The target is a sulfhydryl oxidase from Heterotrichida.

Target sequence: MECPLSKPEVGNGTWHLLHTITAYYPDSPTDKDKSHYQEFFTTFPYVYPCRPCAHNFQKLVQENPPILDSRITLSIWLCKMHNIVNKMLDKNEFKCTMKELDMRWKRGPSECYETSPSELDIVY

Starting minibinder sequence: QDFNYELDALLDLFLDDEFLEYLGRIDRATFRRLFDFFAFDFDPEIRREADELFDELYRESRRRYNQ

Modelled complex:
Amino acid sequence: MECPLSKPEVGNGTWHLLHTITAYYPDSPTDKDKSHYQEFFTTFPYVYPCRPCAHNFQKLVQENPPILDSRITLSIWLCKMHNIVNKMLDKNEFKCTMKELDMRWKRGPSECYETSPSELDIVY
Amino acid sequence: QDFNYELDALLDLFLDDEFLEYLGRIDRATFRRLFDFFAFDFDPEIRREADELFDELYRESRRRYNQ
Repeated sequence: MECPLSKPEVGNGTWHLLHTITAYYPDSPTDKDKSHYQEFFTTFPYVYPCRPCAHNFQKLVQENPPILDSRITLSIWLCKMHNIVNKMLDKNEFKCTMKELDMRWKRGPSECYETSPSELDIVY
Repeated sequence: QDFNYELDALLDLFLDDEFLEYLGRIDRATFRRLFDFFAFDFDPEIRREADELFDELYRESRRRYNQ
């Protein structure tokens, strides 16, 4: 039986989901697309299962609304939001160019197409 | 490391070929607001350095867009 994810694991998975969402946002969004994604990013923090974390992100989104013009602007917007949160948590920041974002969240390096069994075993 | 990662990342972003397609279509005031958004959490010294480079960055961005 698998254990539930820890709070850091949920956080990492949440960022992965959000970046995937922005990576597949339309290049030429309709007004309905913009409305749906605006609602999503403003509402999501209210249901996220860490109230202090969600409150900080909610405030950031209110002060810095999503830039919904295109996939490029939305992806770059989320990248900056993520870096703001990482800076608060004393974590590494990422480059926000589209090359870096597509490599990380949409396409990946060639290794992702052949899953390697990784990790060193720690002696039991 | 002898260079500022935040300033370099900002410059790399604002000269990125795909972002240039968007940046080339907006006016200077909107360009400035995006610049300020990406720089809002810089340390004061780094922010001053970024602000001193704004005009050159804007001109270089426009030059690359028009190529």

All structures and binding effects described here are computed, and none has been measured.

Design 1 makes the change F38L in the binder's third helix and is predicted to strengthen binding. F38 lies against target I76 and K80, with its backbone hydrogen-bonded to K80. Leucine keeps the hydrogen bond but loses the side-chain contacts in this model. Elsewhere, binder L13 reaches target T97 and binder D16 reaches target M98, while binder D41 loses its bonds to target K87. The smaller side chain may let the binder settle closer to the T97–M98 stretch. This design becomes the baseline.

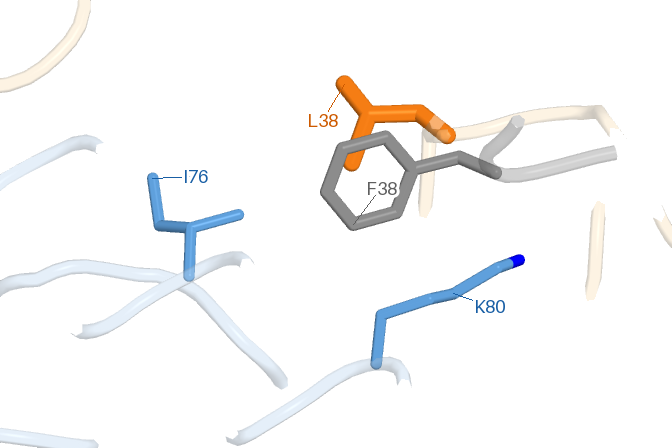
F38L beside target I76 and K80, with the old side chain in gray, the new one in orange and target residues in blue. Dashes in these pictures mark polar contacts in a single prediction; the text goes by what most predictions agree on, which may be fewer bonds.

Design 2 combines D16K and Y22Q, and is predicted to weaken binding sharply. In the baseline, D16 sits in the loop after the first helix, touching target T97 and M98 and hydrogen-bonding to the backbone of M98 and K99. Y22, in the second helix, covers target I72 and T73 and hydrogen-bonds to D69. The variant cannot be placed reliably on the target. Lysine cannot accept hydrogen bonds as aspartate does, which is a plausible cause, but either change could contribute. Both are dropped.

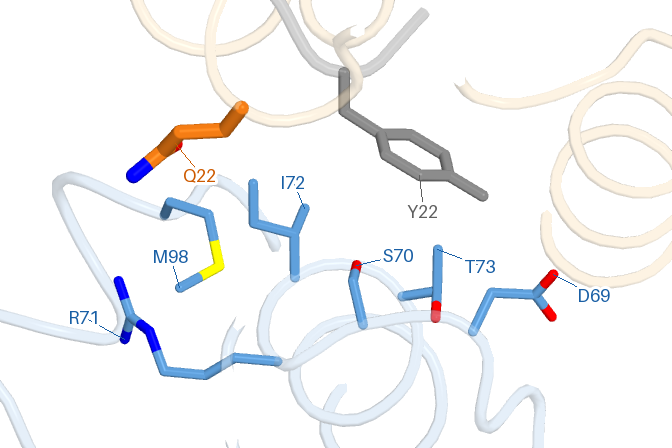
Y22Q with target D69, S70, R71, I72, T73 and M98.

Design 3 pairs L13I with E18Q and is expected to enhance affinity greatly. In the first helix, L13 touches only target T97, whereas the branched isoleucine also reaches I76 and C96. In the second helix, E18 forms a salt bridge with target R71 and touches I72 and M98, but lies near the like-charged D102. Glutamine gives up both the bridge and the repulsion, and rests against M98 and K99. Binder T30 also gains a hydrogen bond to target D69. Closer hydrophobic packing may help, though this pair cannot apportion the credit. Both changes enter the baseline.

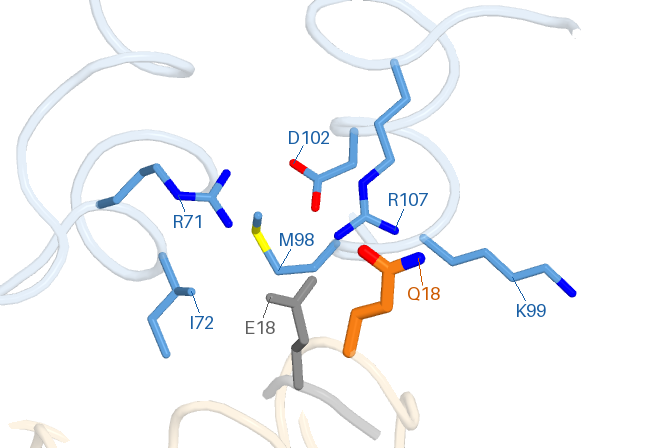
E18Q with target R71, I72, M98, K99, D102 and R107.

Design 4, with Y22P and T30R, is predicted to diminish binding severely. Y22 now lies against target D27 and I72, and T30, in the third helix, bonds to target D69. No credible complex emerges for the variant. Proline lacks the backbone NH that a helix needs and may distort the second helix, although the bulky arginine could also interfere. The baseline stays.

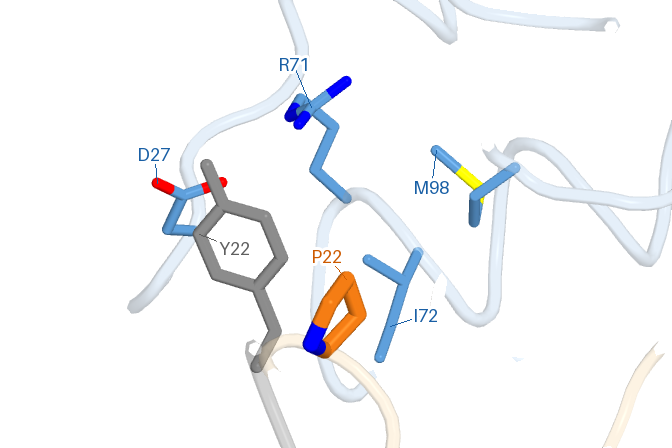
Y22P laid onto the earlier design's pose, with target D27, R71, I72 and M98.

Design 5 introduces I13M and L38Y, which together are expected to reduce affinity substantially. Methionine keeps target I76 and C96 but loses T97. Tyrosine retains the backbone bond to target K80, yet trades leucine's contact with I76 for one with C96. Both larger side chains now reach C96, so they may crowd a patch better suited to compact aliphatic residues. Neither is kept.

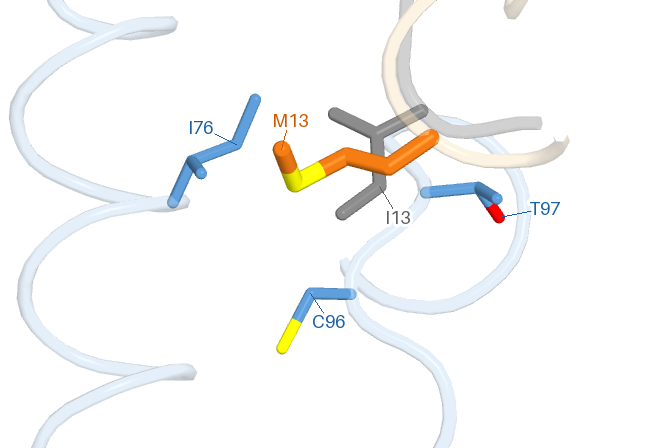
I13M with target I76, C96 and T97.

Design 6 carries F19N alone and is predicted to weaken binding markedly. F19, in the second helix, rests on the hydrophobic target residues I72 and I76. Asparagine keeps I72 but leaves I76, touching M98 and hydrogen-bonding to its backbone. Neighbouring contacts slip too, with binder I13 losing target T97 and binder Q18 losing target M98. A new hydrogen bond seems poor compensation for a large nonpolar side chain here, and F19 is retained.

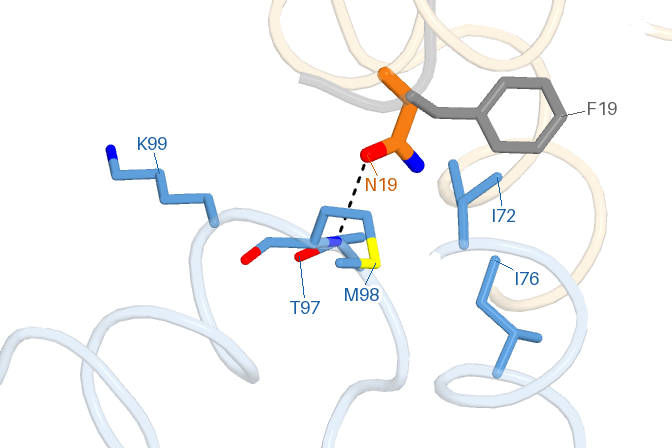
F19N with target I72, I76, T97, M98 and K99.

Design 7 applies Q18E and F19M, leaving predicted binding about the same. Glutamate restores both the salt bridge to target R71 and the unfavorable approach to D102, which may offset each other. Methionine, flexible and nonpolar, covers target I72 and I76 as phenylalanine does. Since undoing E18Q costs little here, L13I looks the likelier source of the gain in design 3, though F19M clouds the comparison. The baseline is unchanged.

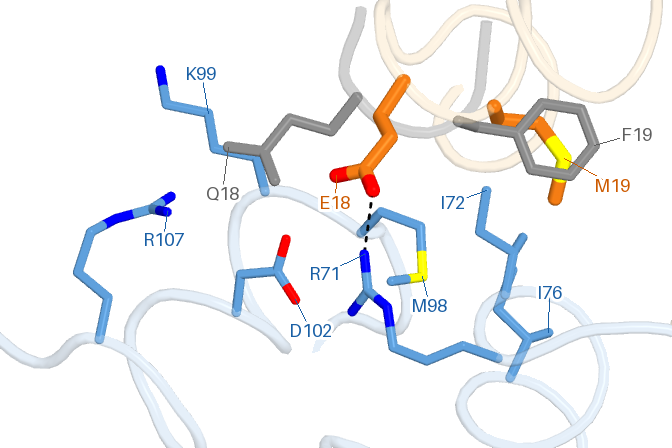
Q18E and F19M with target R71, I72, I76, M98, K99, D102 and R107.

Design 8 tests F19Q with Y22F, and a large reduction in affinity is expected. Glutamine leaves target I72 and I76 for M98 and a hydrogen bond to its backbone. F22 keeps tyrosine's contact with target I72 but not with target D27. The resemblance to F19N suggests that a polar amide at position 19 is the main problem, although Y22F is not isolated. Both changes are discarded.

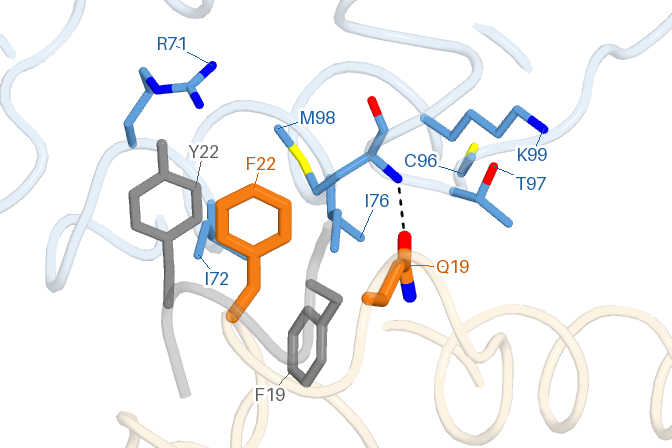
F19Q and Y22F with target R71, I72, I76, C96, T97, M98 and K99.

Design 9 brings in L7I and T30D and is predicted to boost binding. Position 7, in the first helix, has no lasting contact with the target before or after. Aspartate at 30 gives up threonine's hydrogen bond to target D69, and binder R33 loses its salt bridge to the same residue. Meanwhile binder Q18 gains a hydrogen bond to target D102, binder D16 touches target M98 and binder Y22 touches target S70. A small shift in pose may be responsible, but the changed residues' own contacts do not explain the result. This is the new baseline.

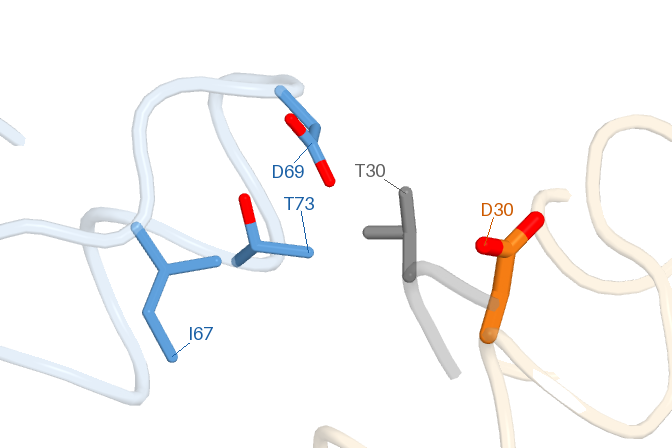
T30D with target I67, D69 and T73.

Design 10 makes A39I and I46A, and is predicted to diminish binding. A39, in the third helix, has no consistent target contact, and isoleucine only grazes target K80. Position 46, in the fourth helix, stays clear of the target. Binder I13 and D16 both lose target T97. Moving hydrophobic bulk between these positions may disturb the binder's own packing and so its fit. The changes are not carried forward.

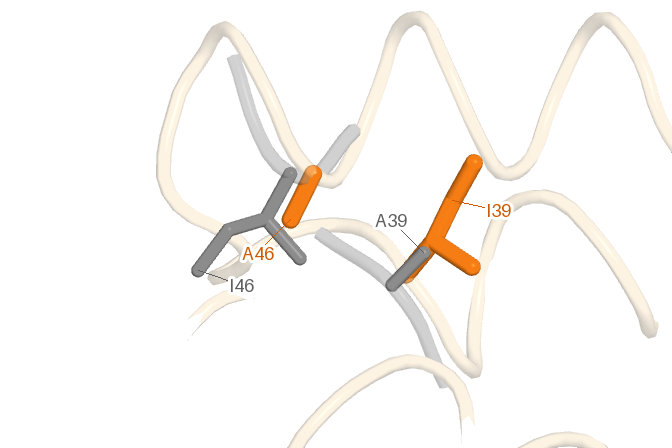
A39I and I46A, with no target residue close enough to be drawn.

Design 11 combines F19M and F42W, with no appreciable effect on predicted binding. F19 touches only target I72 in this baseline, and methionine reaches I76 as well. Position 42, in the loop after the third helix, merely brushes target K80 with either ring, so the larger tryptophan seems to find little extra surface to use. The baseline stands.

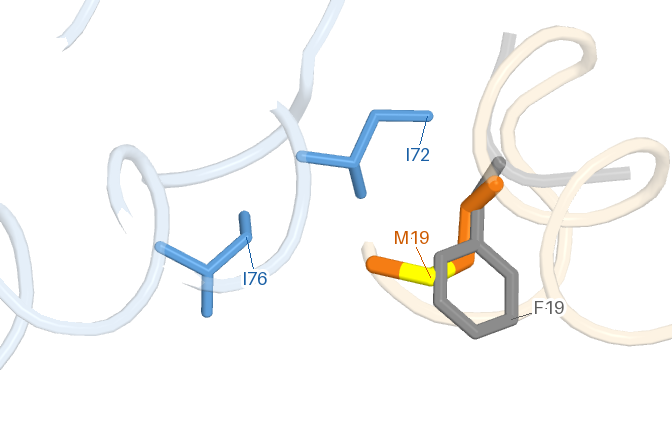
F19M with target I72 and I76.

Design 12, with Q1N and F14L, is expected to reduce affinity. Neither the binder's N-terminal residue nor position 14 in its first helix holds a target contact in either form. Even so, binder L38 loses its side-chain contacts with target I76 and K80, while binder I13 gains I76. The effect appears indirect, and F14 might help support the binder's fold, but the pair leaves this unresolved. Neither change is adopted.

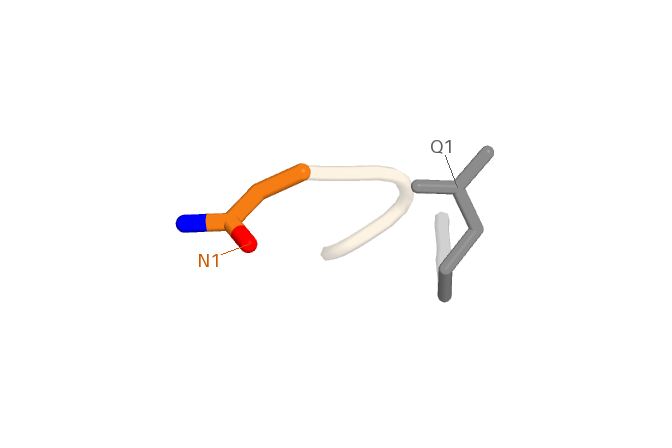
Q1N, with the old binder laid onto the new pose and no target residue close enough to be drawn.

Design 13 makes F19M by itself and is predicted to leave binding essentially unchanged. Methionine again spans target I72 and I76, and binder Q18 gains a hydrogen bond to target R71. Against this, binder D16 loses target T97 and binder R25 loses its hydrogen bond to the backbone of target D27. Position 19 appears to need nonpolar bulk but not necessarily a ring. The baseline keeps F19.

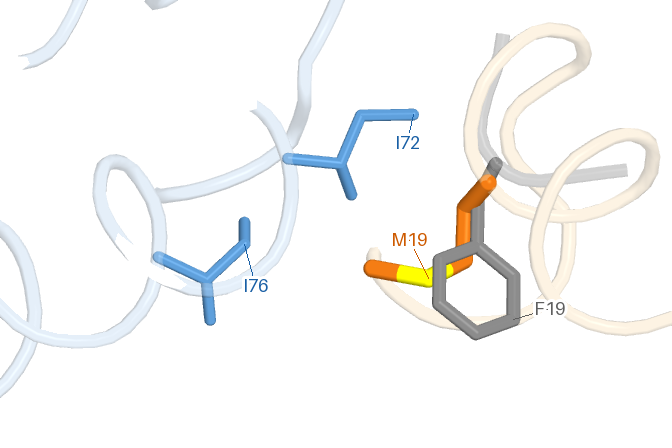
F19M with target I72 and I76.

Design 14 joins F19M with D51N, and affinity is expected to stay about level. M19 behaves as before at target I72 and I76. Position 51, in the fourth helix, does not engage the target as aspartate or asparagine, which probably explains why removing its charge matters so little. The baseline holds.

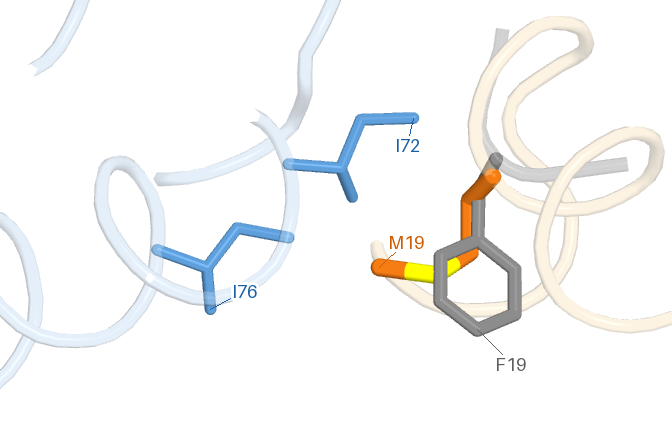
F19M with target I72 and I76.

Design 15 changes only D16M and is predicted to weaken binding drastically. D16 nestles against target T97 and M98 and hydrogen-bonds to the backbone of K99. With methionine, the model finds no dependable binding arrangement. A short carboxylate is well suited to accepting a hydrogen bond from exposed backbone, which a longer, nonpolar side chain does poorly. This suggests that D16 anchors the loop, and that D16K could account for the outcome of design 2. Aspartate stays.

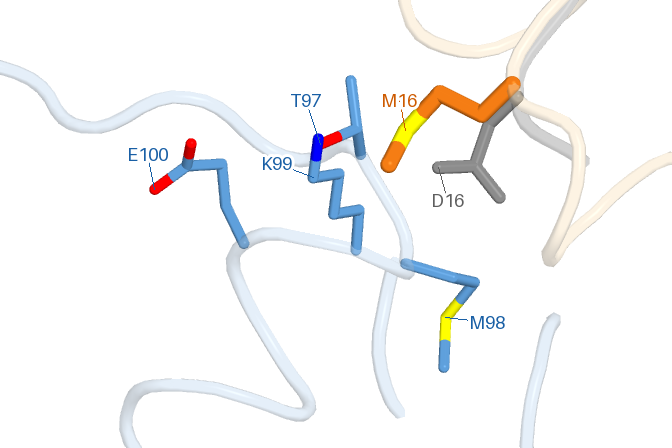
D16M laid onto the earlier design's pose, with target T97, M98, K99 and E100.

Design 16 pairs D17E with F19M and is predicted to bind much like the baseline. Although it neighbours D16, position 17 at the start of the second helix makes no persistent target contact, so a slightly longer acid is apparently easy to accommodate. M19 once more covers target I72 and I76. Neither change is taken up.

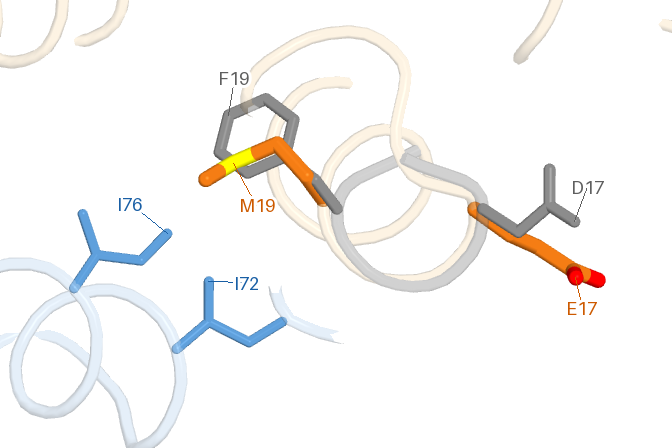
F19M and D17E with target I72 and I76.

Design 17 introduces Y22E, and little change in affinity is expected. Tyrosine lies across target S70, I72 and T73. Glutamate keeps I72 and forms a salt bridge with target R71, but comes near the negative charge of target D27. The bridge may roughly balance the repulsion and lost packing. The ring thus seems dispensable, which fits helix distortion as a reading of design 4. Y22 remains in the baseline.

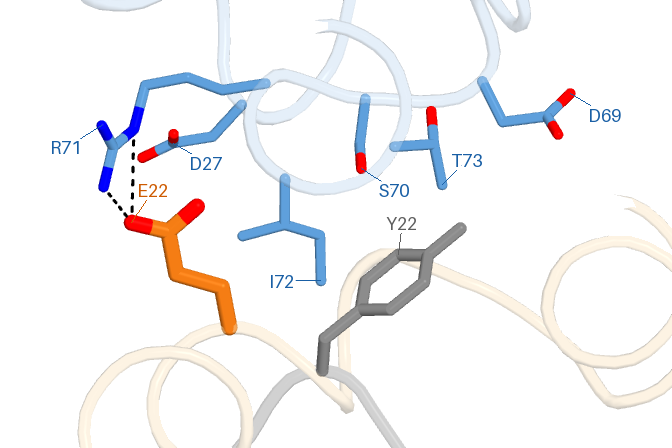
Y22E with target D27, D69, S70, R71, I72 and T73.

Design 18 makes F19M and D27S, with predicted binding staying about where it is. The binder's position 27, in the loop before the third helix, stays off the target with either side chain, so its charge seems unimportant. M19 reaches target I72 and I76, and binder R25 again loses its bond to the backbone of the target's own D27 at no evident net cost. The baseline is retained.

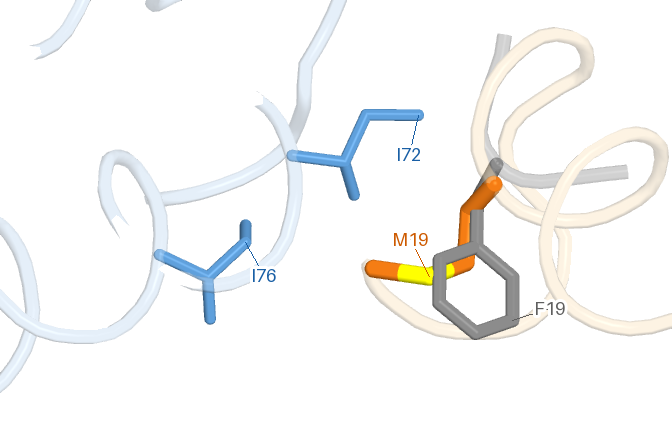
F19M with target I72 and I76.

Design 19 combines L38Q and F40N in the third helix and is predicted to diminish binding strongly. L38 lies against target I76 and K80, while glutamine keeps only the backbone bond to K80. F40 covers target N64, K80 and I84, while asparagine replaces that packing with hydrogen bonds to N64 and K80. These bonds apparently cannot make up for the lost nonpolar contact, though the two changes cannot be separated. Both are dropped.

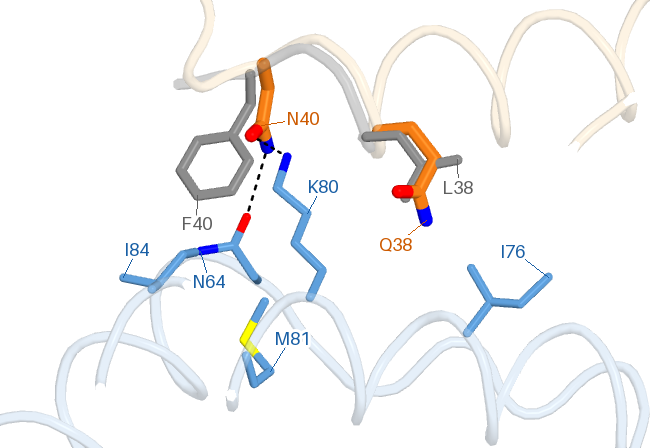
L38Q and F40N with target N64, I76, K80, M81 and I84.

The best overall is design 9, which carries L7I, L13I, E18Q, T30D and F38L. It is predicted to bind much more strongly than the starting minibinder, and its interface is modelled with confidence.

Final sequence: QDFNYEIDALLDIFLDDQFLEYLGRIDRADFRRLFDFLAFDFDPEIRREADELFDELYRESRRRYNQ

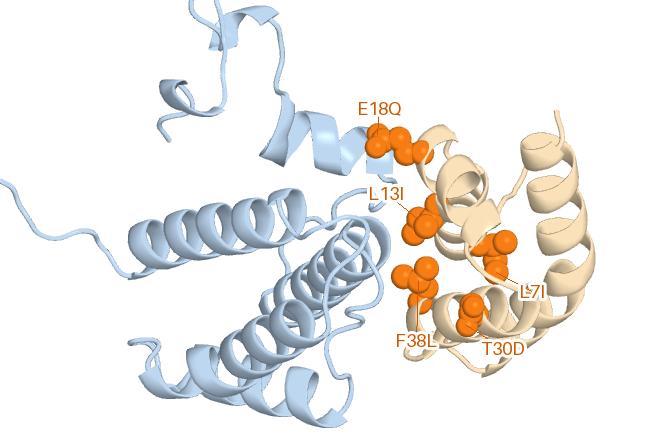
The whole final complex, with the target in pale blue, the binder in pale orange and the side chains that differ from the start as orange spheres.

For this target, the predictions favor nonpolar side chains along the helix that bears I72, I76, K80 and I84, together with a polar anchor on the backbone near K99. On the binder, that means a short acid at 16, phenylalanine or methionine at 19, and compact aliphatic residues at 13 and 38, with I13 against target C96 and T97 and L38 against target I76 and K80. Binder F40 covers target N64, K80 and I84. Binder F37 spreads over target N64, I67, W77, K80 and M81, and binder D41 forms salt bridges with target K80 and K87, although neither is varied in these designs. Binder positions 18 and 22 are more forgiving, and each tolerates a glutamate that pairs with target R71.

The predictions argue against replacing binder D16 with a long side chain or putting an amide at 19. From paired changes, they also caution against enlarging 13 and 38, making 38 and 40 polar, and combining proline at 22 with arginine at 30. Changes away from the contact surface can still matter, and an added hydrogen bond does not appear to repay the loss of hydrophobic packing.